The target is an HTH asnC-type domain-containing protein from Riemerella.

Target sequence: MKEIAAKVSLSVTPVHDRIKKLEANGYIKGYTAIVDAEKLGYGFTTYMQIKLIKHQEDIFNKFKEEILSFEEVTEAAFTSGDYDVIMKLLLRDLHHYEEFILRKISKLDIIDSVKSSFTFKYIKNNHQAVSVENIK

Starting nanobody, numbered sequentially along the chain: QVQLQESGGGLVQAGGSLRLSCAASGFTFFDFIMGWYRQAPGKEREFVAAIYIEELISYADSVKGRFTISRDNAKNTVYLQMNSLKPEDTAVYYCAAHDPRSVRDFDYWGQGTQVTVSS

In silico complex, binder last:
């Protein structure tokens, strides 16, 4: 905050007030850091598609409750098509993946089948950029 | 029927080398994660190494730099090259196959091969 204000010859209070206004108006929903997961020992990303045994609300709710407790799952969504769910897993390595399947996924009797895709290299990995020119 | 058969175990002096092999049949070998585990007397089975493709290999910390896992998909065989062997590497070594597409039949195991490292 101080470094930004110094570059524009302002005190930190006016910059702080502008940020607070964006938060109050709902333009800023939160803050996060972009972290190099490989340097933290989590260099293995897996995308997993899941087919559930039935297309019923109680089955979807049970699945949602289970995966909310799984720290390995960083993103999950219900999807259309041949599979019902896509999940993104952030793992340490291939052995961690095997333990996750054995200790957590295999215990869920509501899962019919899975399809796992291991990432080697990103072709494109854009962290969203948004124009702020039209913010009032 | 999935079958895994290990070979190449034996007795070796500390500092020596061995190469374990695991011949696999009864499944589409290319699609499976292949690995090695070991169990010393009175201890639980522990992870040693796993391979899916050359770019996706994992090792236990205790064997990094000394052991190399590889696979030959044309021969349906996975290998463990063990160099700079230590007495604490003495164990029964098991070949394992894991199907990343299955939640019920994820783990398959071989019968094991004994590795004994004398001081």

All structures and binding outcomes here are computed predictions, and none comes from an assay.

The first design combines p.Arg104Tyr and p.Phe106Tyr in the binder's CDR3 loop. Arg104 only grazes the target's Ile111 and Asp112, while Phe106 rests against its Glu98 and Ile101. Predicted affinity is lower than for the starting nanobody, which remains the best design so far. The variant cannot be placed on the target with confidence, and either mutation could be responsible.

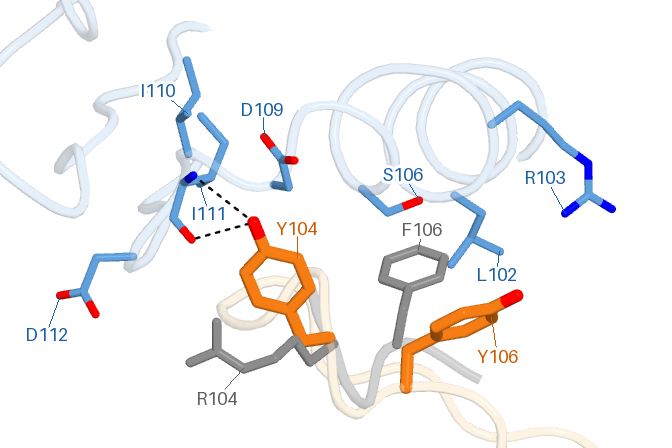
Mutations p.Arg104Tyr and p.Phe106Tyr, with old side chains in gray, new ones in orange and target residues, including Leu102, Ile111 and Asp112, in blue. Throughout, dashed lines are the polar contacts of just the one model drawn; the text goes by what most predictions agree on, which may be fewer bonds.

Also in CDR3, p.Ser102Lys replaces a serine that brushes the target's Ile101 and Val114. This design is predicted to bind more tightly, and the mutation is carried forward. Lysine touches the same residues just as lightly. Elsewhere, binder Ala50 gains contact with target Leu94, and binder Ile33 loses contact with target Glu98. These shifts do not clearly explain the gain.

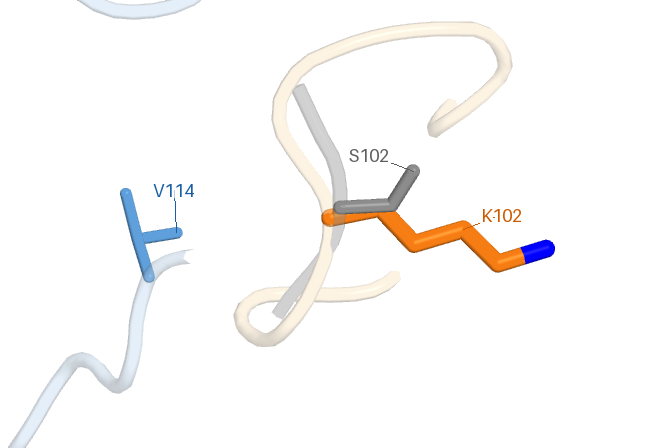
The p.Ser102Lys mutation beside target Val114.

In CDR2, p.Ile51Leu changes a residue that hardly reaches the target's Leu94. The calculation disfavors it relative to the best design so far, and no reliable binding arrangement emerges. Leucine is the same size as isoleucine but branches farther from the backbone, so shape may matter here, perhaps in supporting the loop.

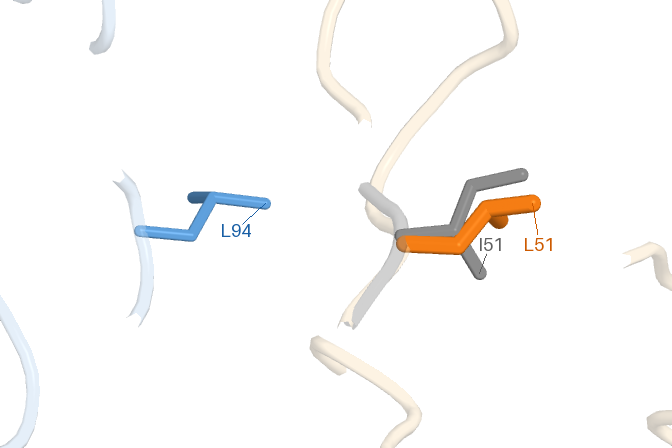
The p.Ile51Leu mutation with target Leu94.

The next design pairs p.Ile51Trp with p.Tyr52Ala. While Ile51 is marginal to the interface, Tyr52 lies against the target's Leu94 and Phe118. The modelled interaction gets much weaker, and both mutations are dropped. There is no dependable model of this complex. Tryptophan may crowd the loop, and alanine removes a ring that covers hydrophobic target surface, but the two effects cannot be separated.

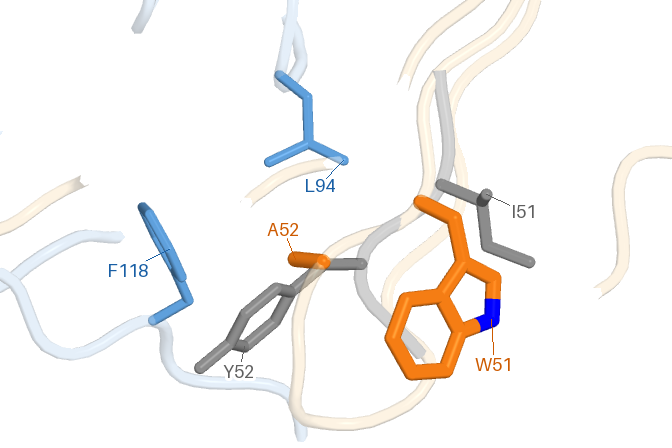
Mutations p.Ile51Trp and p.Tyr52Ala with target Leu94 and Phe118.

Back in CDR3, p.His98Ile replaces a histidine that both touches and hydrogen-bonds to the target's Glu98. Predicted affinity is about the same, so histidine stays. Isoleucine keeps the contact without the hydrogen bond, and the loop loses some other contacts, including the backbone hydrogen bond from binder Pro100 to target Tyr97. The histidine's hydrogen bond therefore seems dispensable.

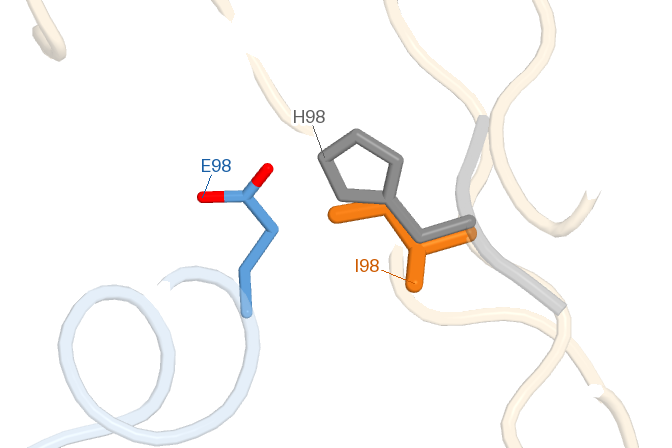
The p.His98Ile mutation next to target Glu98.

The mutation p.Val103Thr alters a CDR3 valine nestled among the target's Ile105, Ser106, Ile111, Ser113 and Val114. The design is predicted to bind more weakly and is set aside. Of those neighbors, threonine keeps only Ile105 and Val114. It has nearly valine's shape but trades a methyl for a hydroxyl, which probably suits this largely greasy patch less well.

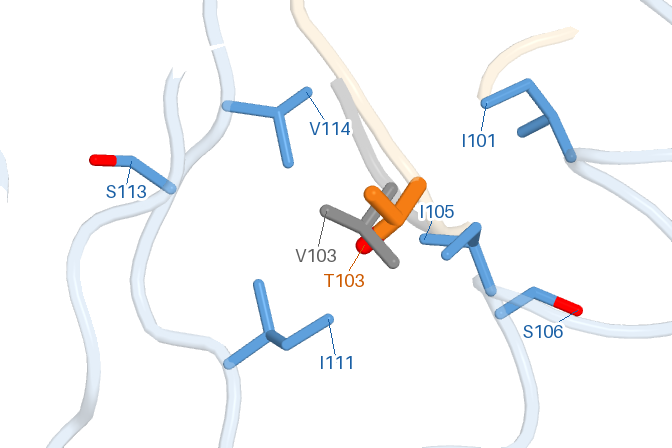
The p.Val103Thr mutation among target Ile101, Ile105, Ser106, Ile111, Ser113 and Val114.

With p.Phe106Asp, the binder exchanges a ring that sits against the target's helical residues Glu98, Ile101 and Leu102. The calculation strongly disfavors the change and finds no convincing bound position. A likely reason is that aspartate is too short and polar to cover the hydrophobic side chains, and would bring a negative charge close to target Glu98.

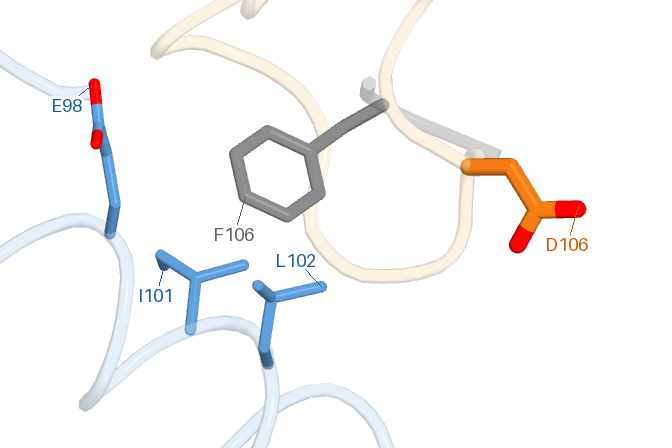
The p.Phe106Asp variant laid onto the earlier design's pose, with target Glu98, Ile101 and Leu102.

Next, p.Arg101Asp reverses the charge of a CDR3 residue that only skims the target's Val114. Predicted affinity is much higher, making this the best design so far. The aspartate now lies against target Lys115. No salt bridge is seen in this model, but replacing a positive charge near a lysine with a negative one plausibly turns repulsion into attraction.

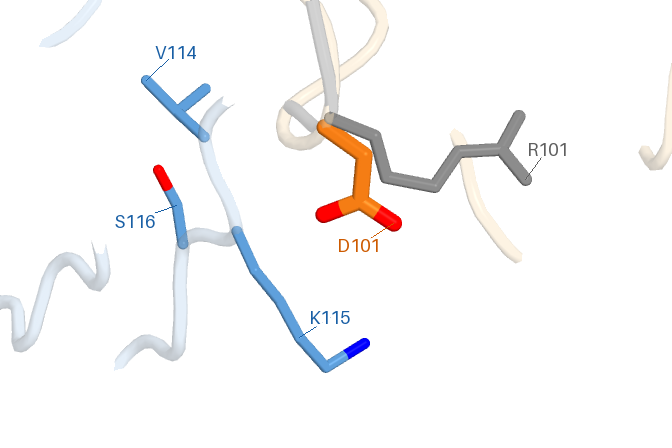
The p.Arg101Asp mutation with target Val114, Lys115 and Ser116.

On that background, p.Pro100Ile replaces a CDR3 proline that touches the target's Phe118 and makes backbone hydrogen bonds to its Tyr97 and Ser116. The modelled interface deteriorates, so proline is retained. Isoleucine still reaches Phe118 and Tyr97, but the bonds to Ser116 disappear and binder Asp101 parts from target Lys115. New contacts elsewhere do not compensate. Proline's rigidity may hold the loop in register with the target strand.

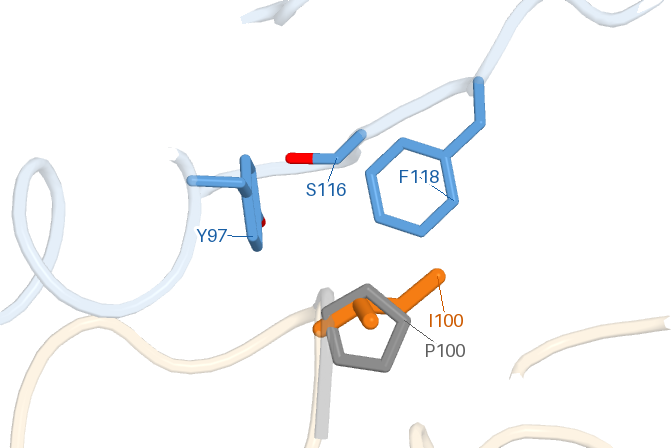
The p.Pro100Ile mutation with target Tyr97, Ser116 and Phe118.

In CDR2, p.Ile53Tyr changes a side chain that leans on the target's Phe120. Predicted affinity is lower, and the mutation is not kept. Tyrosine also contacts Phe120, but binder Glu55 no longer does, and binder Pro100 loses its backbone-to-backbone hydrogen bond with target Ser116. The larger ring may nudge the nanobody out of its preferred seating.

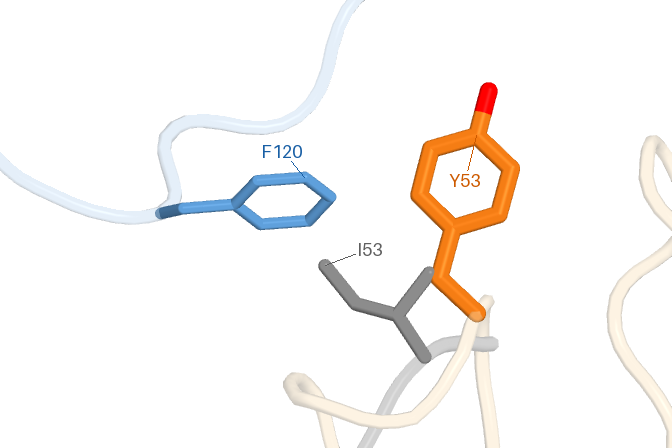
The p.Ile53Tyr mutation beside target Phe120.

Nearby, p.Leu56Glu replaces a leucine set against three target phenylalanines, Phe44, Phe118 and Phe120. This variant is predicted to bind far more weakly than the best design so far. Glutamate loses Phe118, and the hydrogen bonds from binder Ser58 and Pro100 to the target backbone go too. Burying a charge among aromatic rings is probably costly, even though binder Asp101 gains a salt bridge to target Lys115.

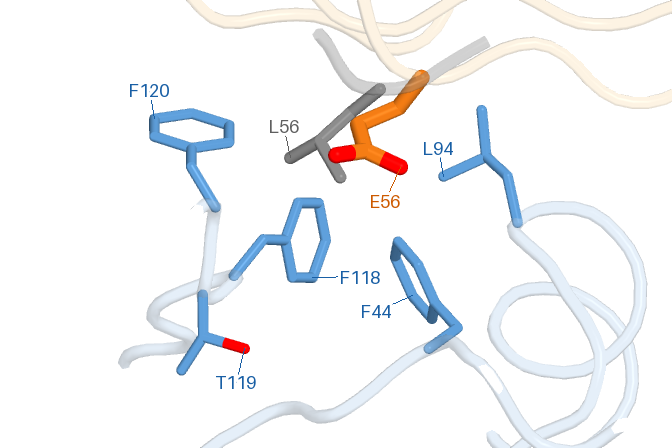
The p.Leu56Glu mutation with target Phe44, Leu94, Phe118, Thr119 and Phe120.

The mutation p.Ile51Val shortens the CDR2 isoleucine that just reaches target Leu94. The modelled interaction is essentially unchanged, and isoleucine stays. Valine makes the same faint contact. Both residues branch at the beta carbon, unlike leucine and tryptophan, which suggests that a compact, beta-branched side chain suits the nanobody's own structure here.

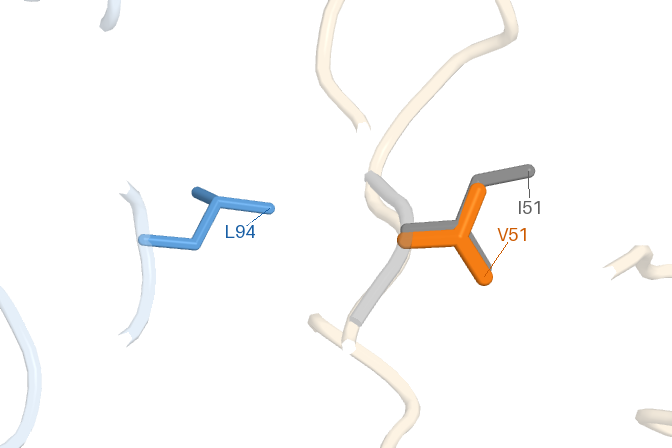
The p.Ile51Val mutation near target Leu94.

One position along, p.Tyr52Thr removes the ring that covers the target's Leu94 and Phe118. The modelled interaction gets weaker, so tyrosine is kept. Threonine still touches both residues, but the loop's contacts rearrange: binder Ile53 and Glu55 leave target Phe120, and binder Glu54 meets it instead. Tyrosine's bulk may both fill this space and position its neighbors.

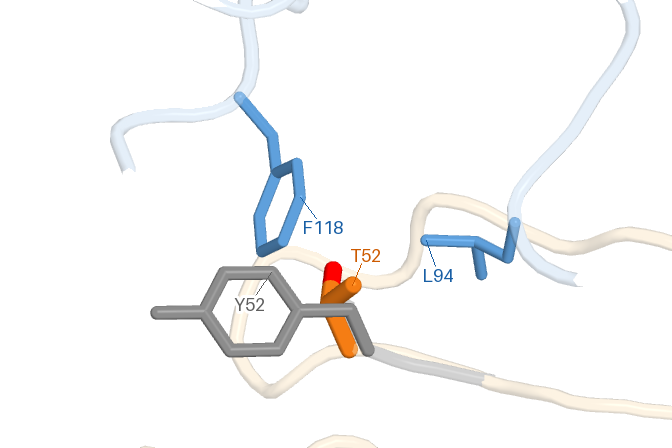
The p.Tyr52Thr mutation with target Leu94 and Phe118.

Another design combines p.Ser58Thr in CDR2 with p.His98Phe in CDR3. Ser58 touches the target's Asp93 and hydrogen-bonds to the backbone of its Leu94, while His98 contacts and hydrogen-bonds to target Glu98. The modelled interface improves, and both mutations are carried forward. Threonine preserves serine's interactions, and phenylalanine lies against Glu98 without the hydrogen bond. Binder Tyr37 gains contact with target His95, while binder Pro100 loses its bond to target Tyr97. Extra nonpolar surface may give a snugger fit, but neither mutation can be credited alone.

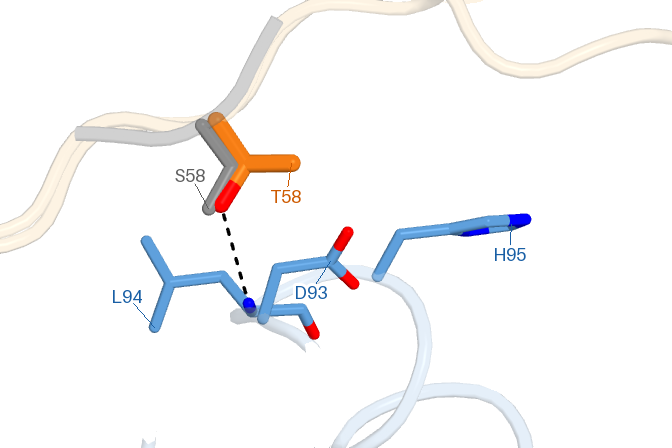
The p.Ser58Thr mutation with target Asp93, Leu94 and His95.

In CDR3, p.Asp107Leu replaces an aspartate in glancing contact with the target's Leu102. Predicted affinity hardly moves, and the best design so far stands. The new leucine finds no consistent partner on the target, and contacts elsewhere are both gained and lost. This position probably lies too near the edge for a hydrophobic side chain to help.

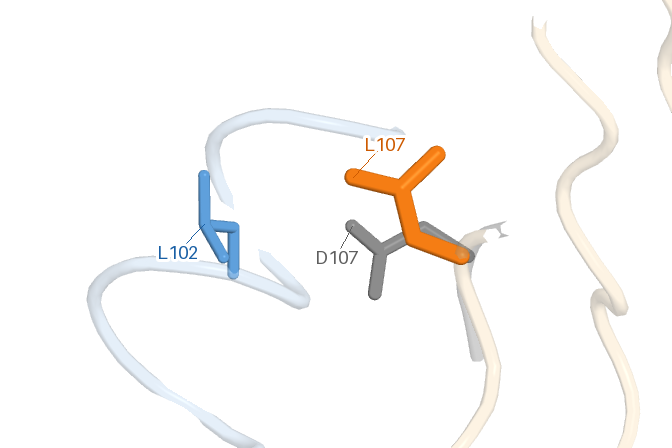
The p.Asp107Leu mutation near target Leu102.

The best design of the series carries p.Ser58Thr, p.His98Phe, p.Arg101Asp and p.Ser102Lys. It is predicted to bind far more tightly than the starting nanobody, and its interface is modelled with confidence.

Final sequence: QVQLQESGGGLVQAGGSLRLSCAASGFTFFDFIMGWYRQAPGKEREFVAAIYIEELITYADSVKGRFTISRDNAKNTVYLQMNSLKPEDTAVYYCAAFDPDKVRDFDYWGQGTQVTVSS

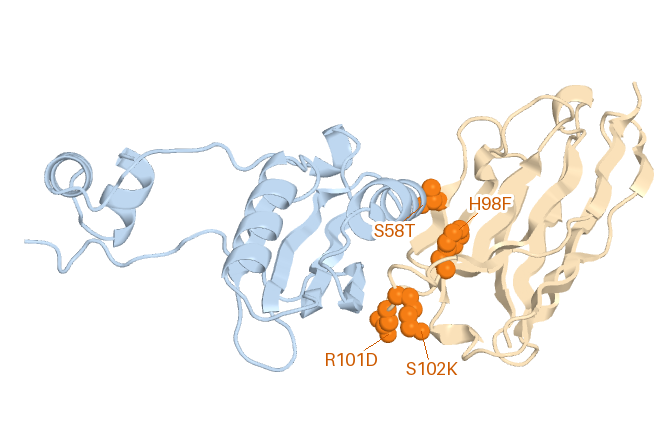
The whole final complex, with the target in pale blue, the binder in pale orange and side chains that differ from the start as orange spheres.

For this target, the predictions favor a binder that covers two hydrophobic areas. The target's Phe44, Leu94, Phe118 and Phe120 are met largely by CDR2, with an aromatic ring favored at binder position 52 and aliphatic side chains at 53 and 56. The target's helical face around Ile101, Leu102 and Ile105 is met by the binder's nonpolar Val103 and Phe106. Binder Ile33, Tyr37 and Phe47 add contacts around target Leu94 and His95, though no design varies them.

Along the target strand, the calculation favors proline at binder position 100, whose backbone bonds to target Ser116, and aspartate over arginine at binder position 101, near target Lys115, although that contact does not persist in the final model. In the binder it also favors lysine at 102, for unclear reasons, and threonine at 58 together with phenylalanine at 98. Position 51 does best with isoleucine or valine. The binder changes to avoid, by these predictions, are a polar residue at 103, a small one at 52, a bulky ring at 53 and, above all, an acidic side chain at 56 or 106.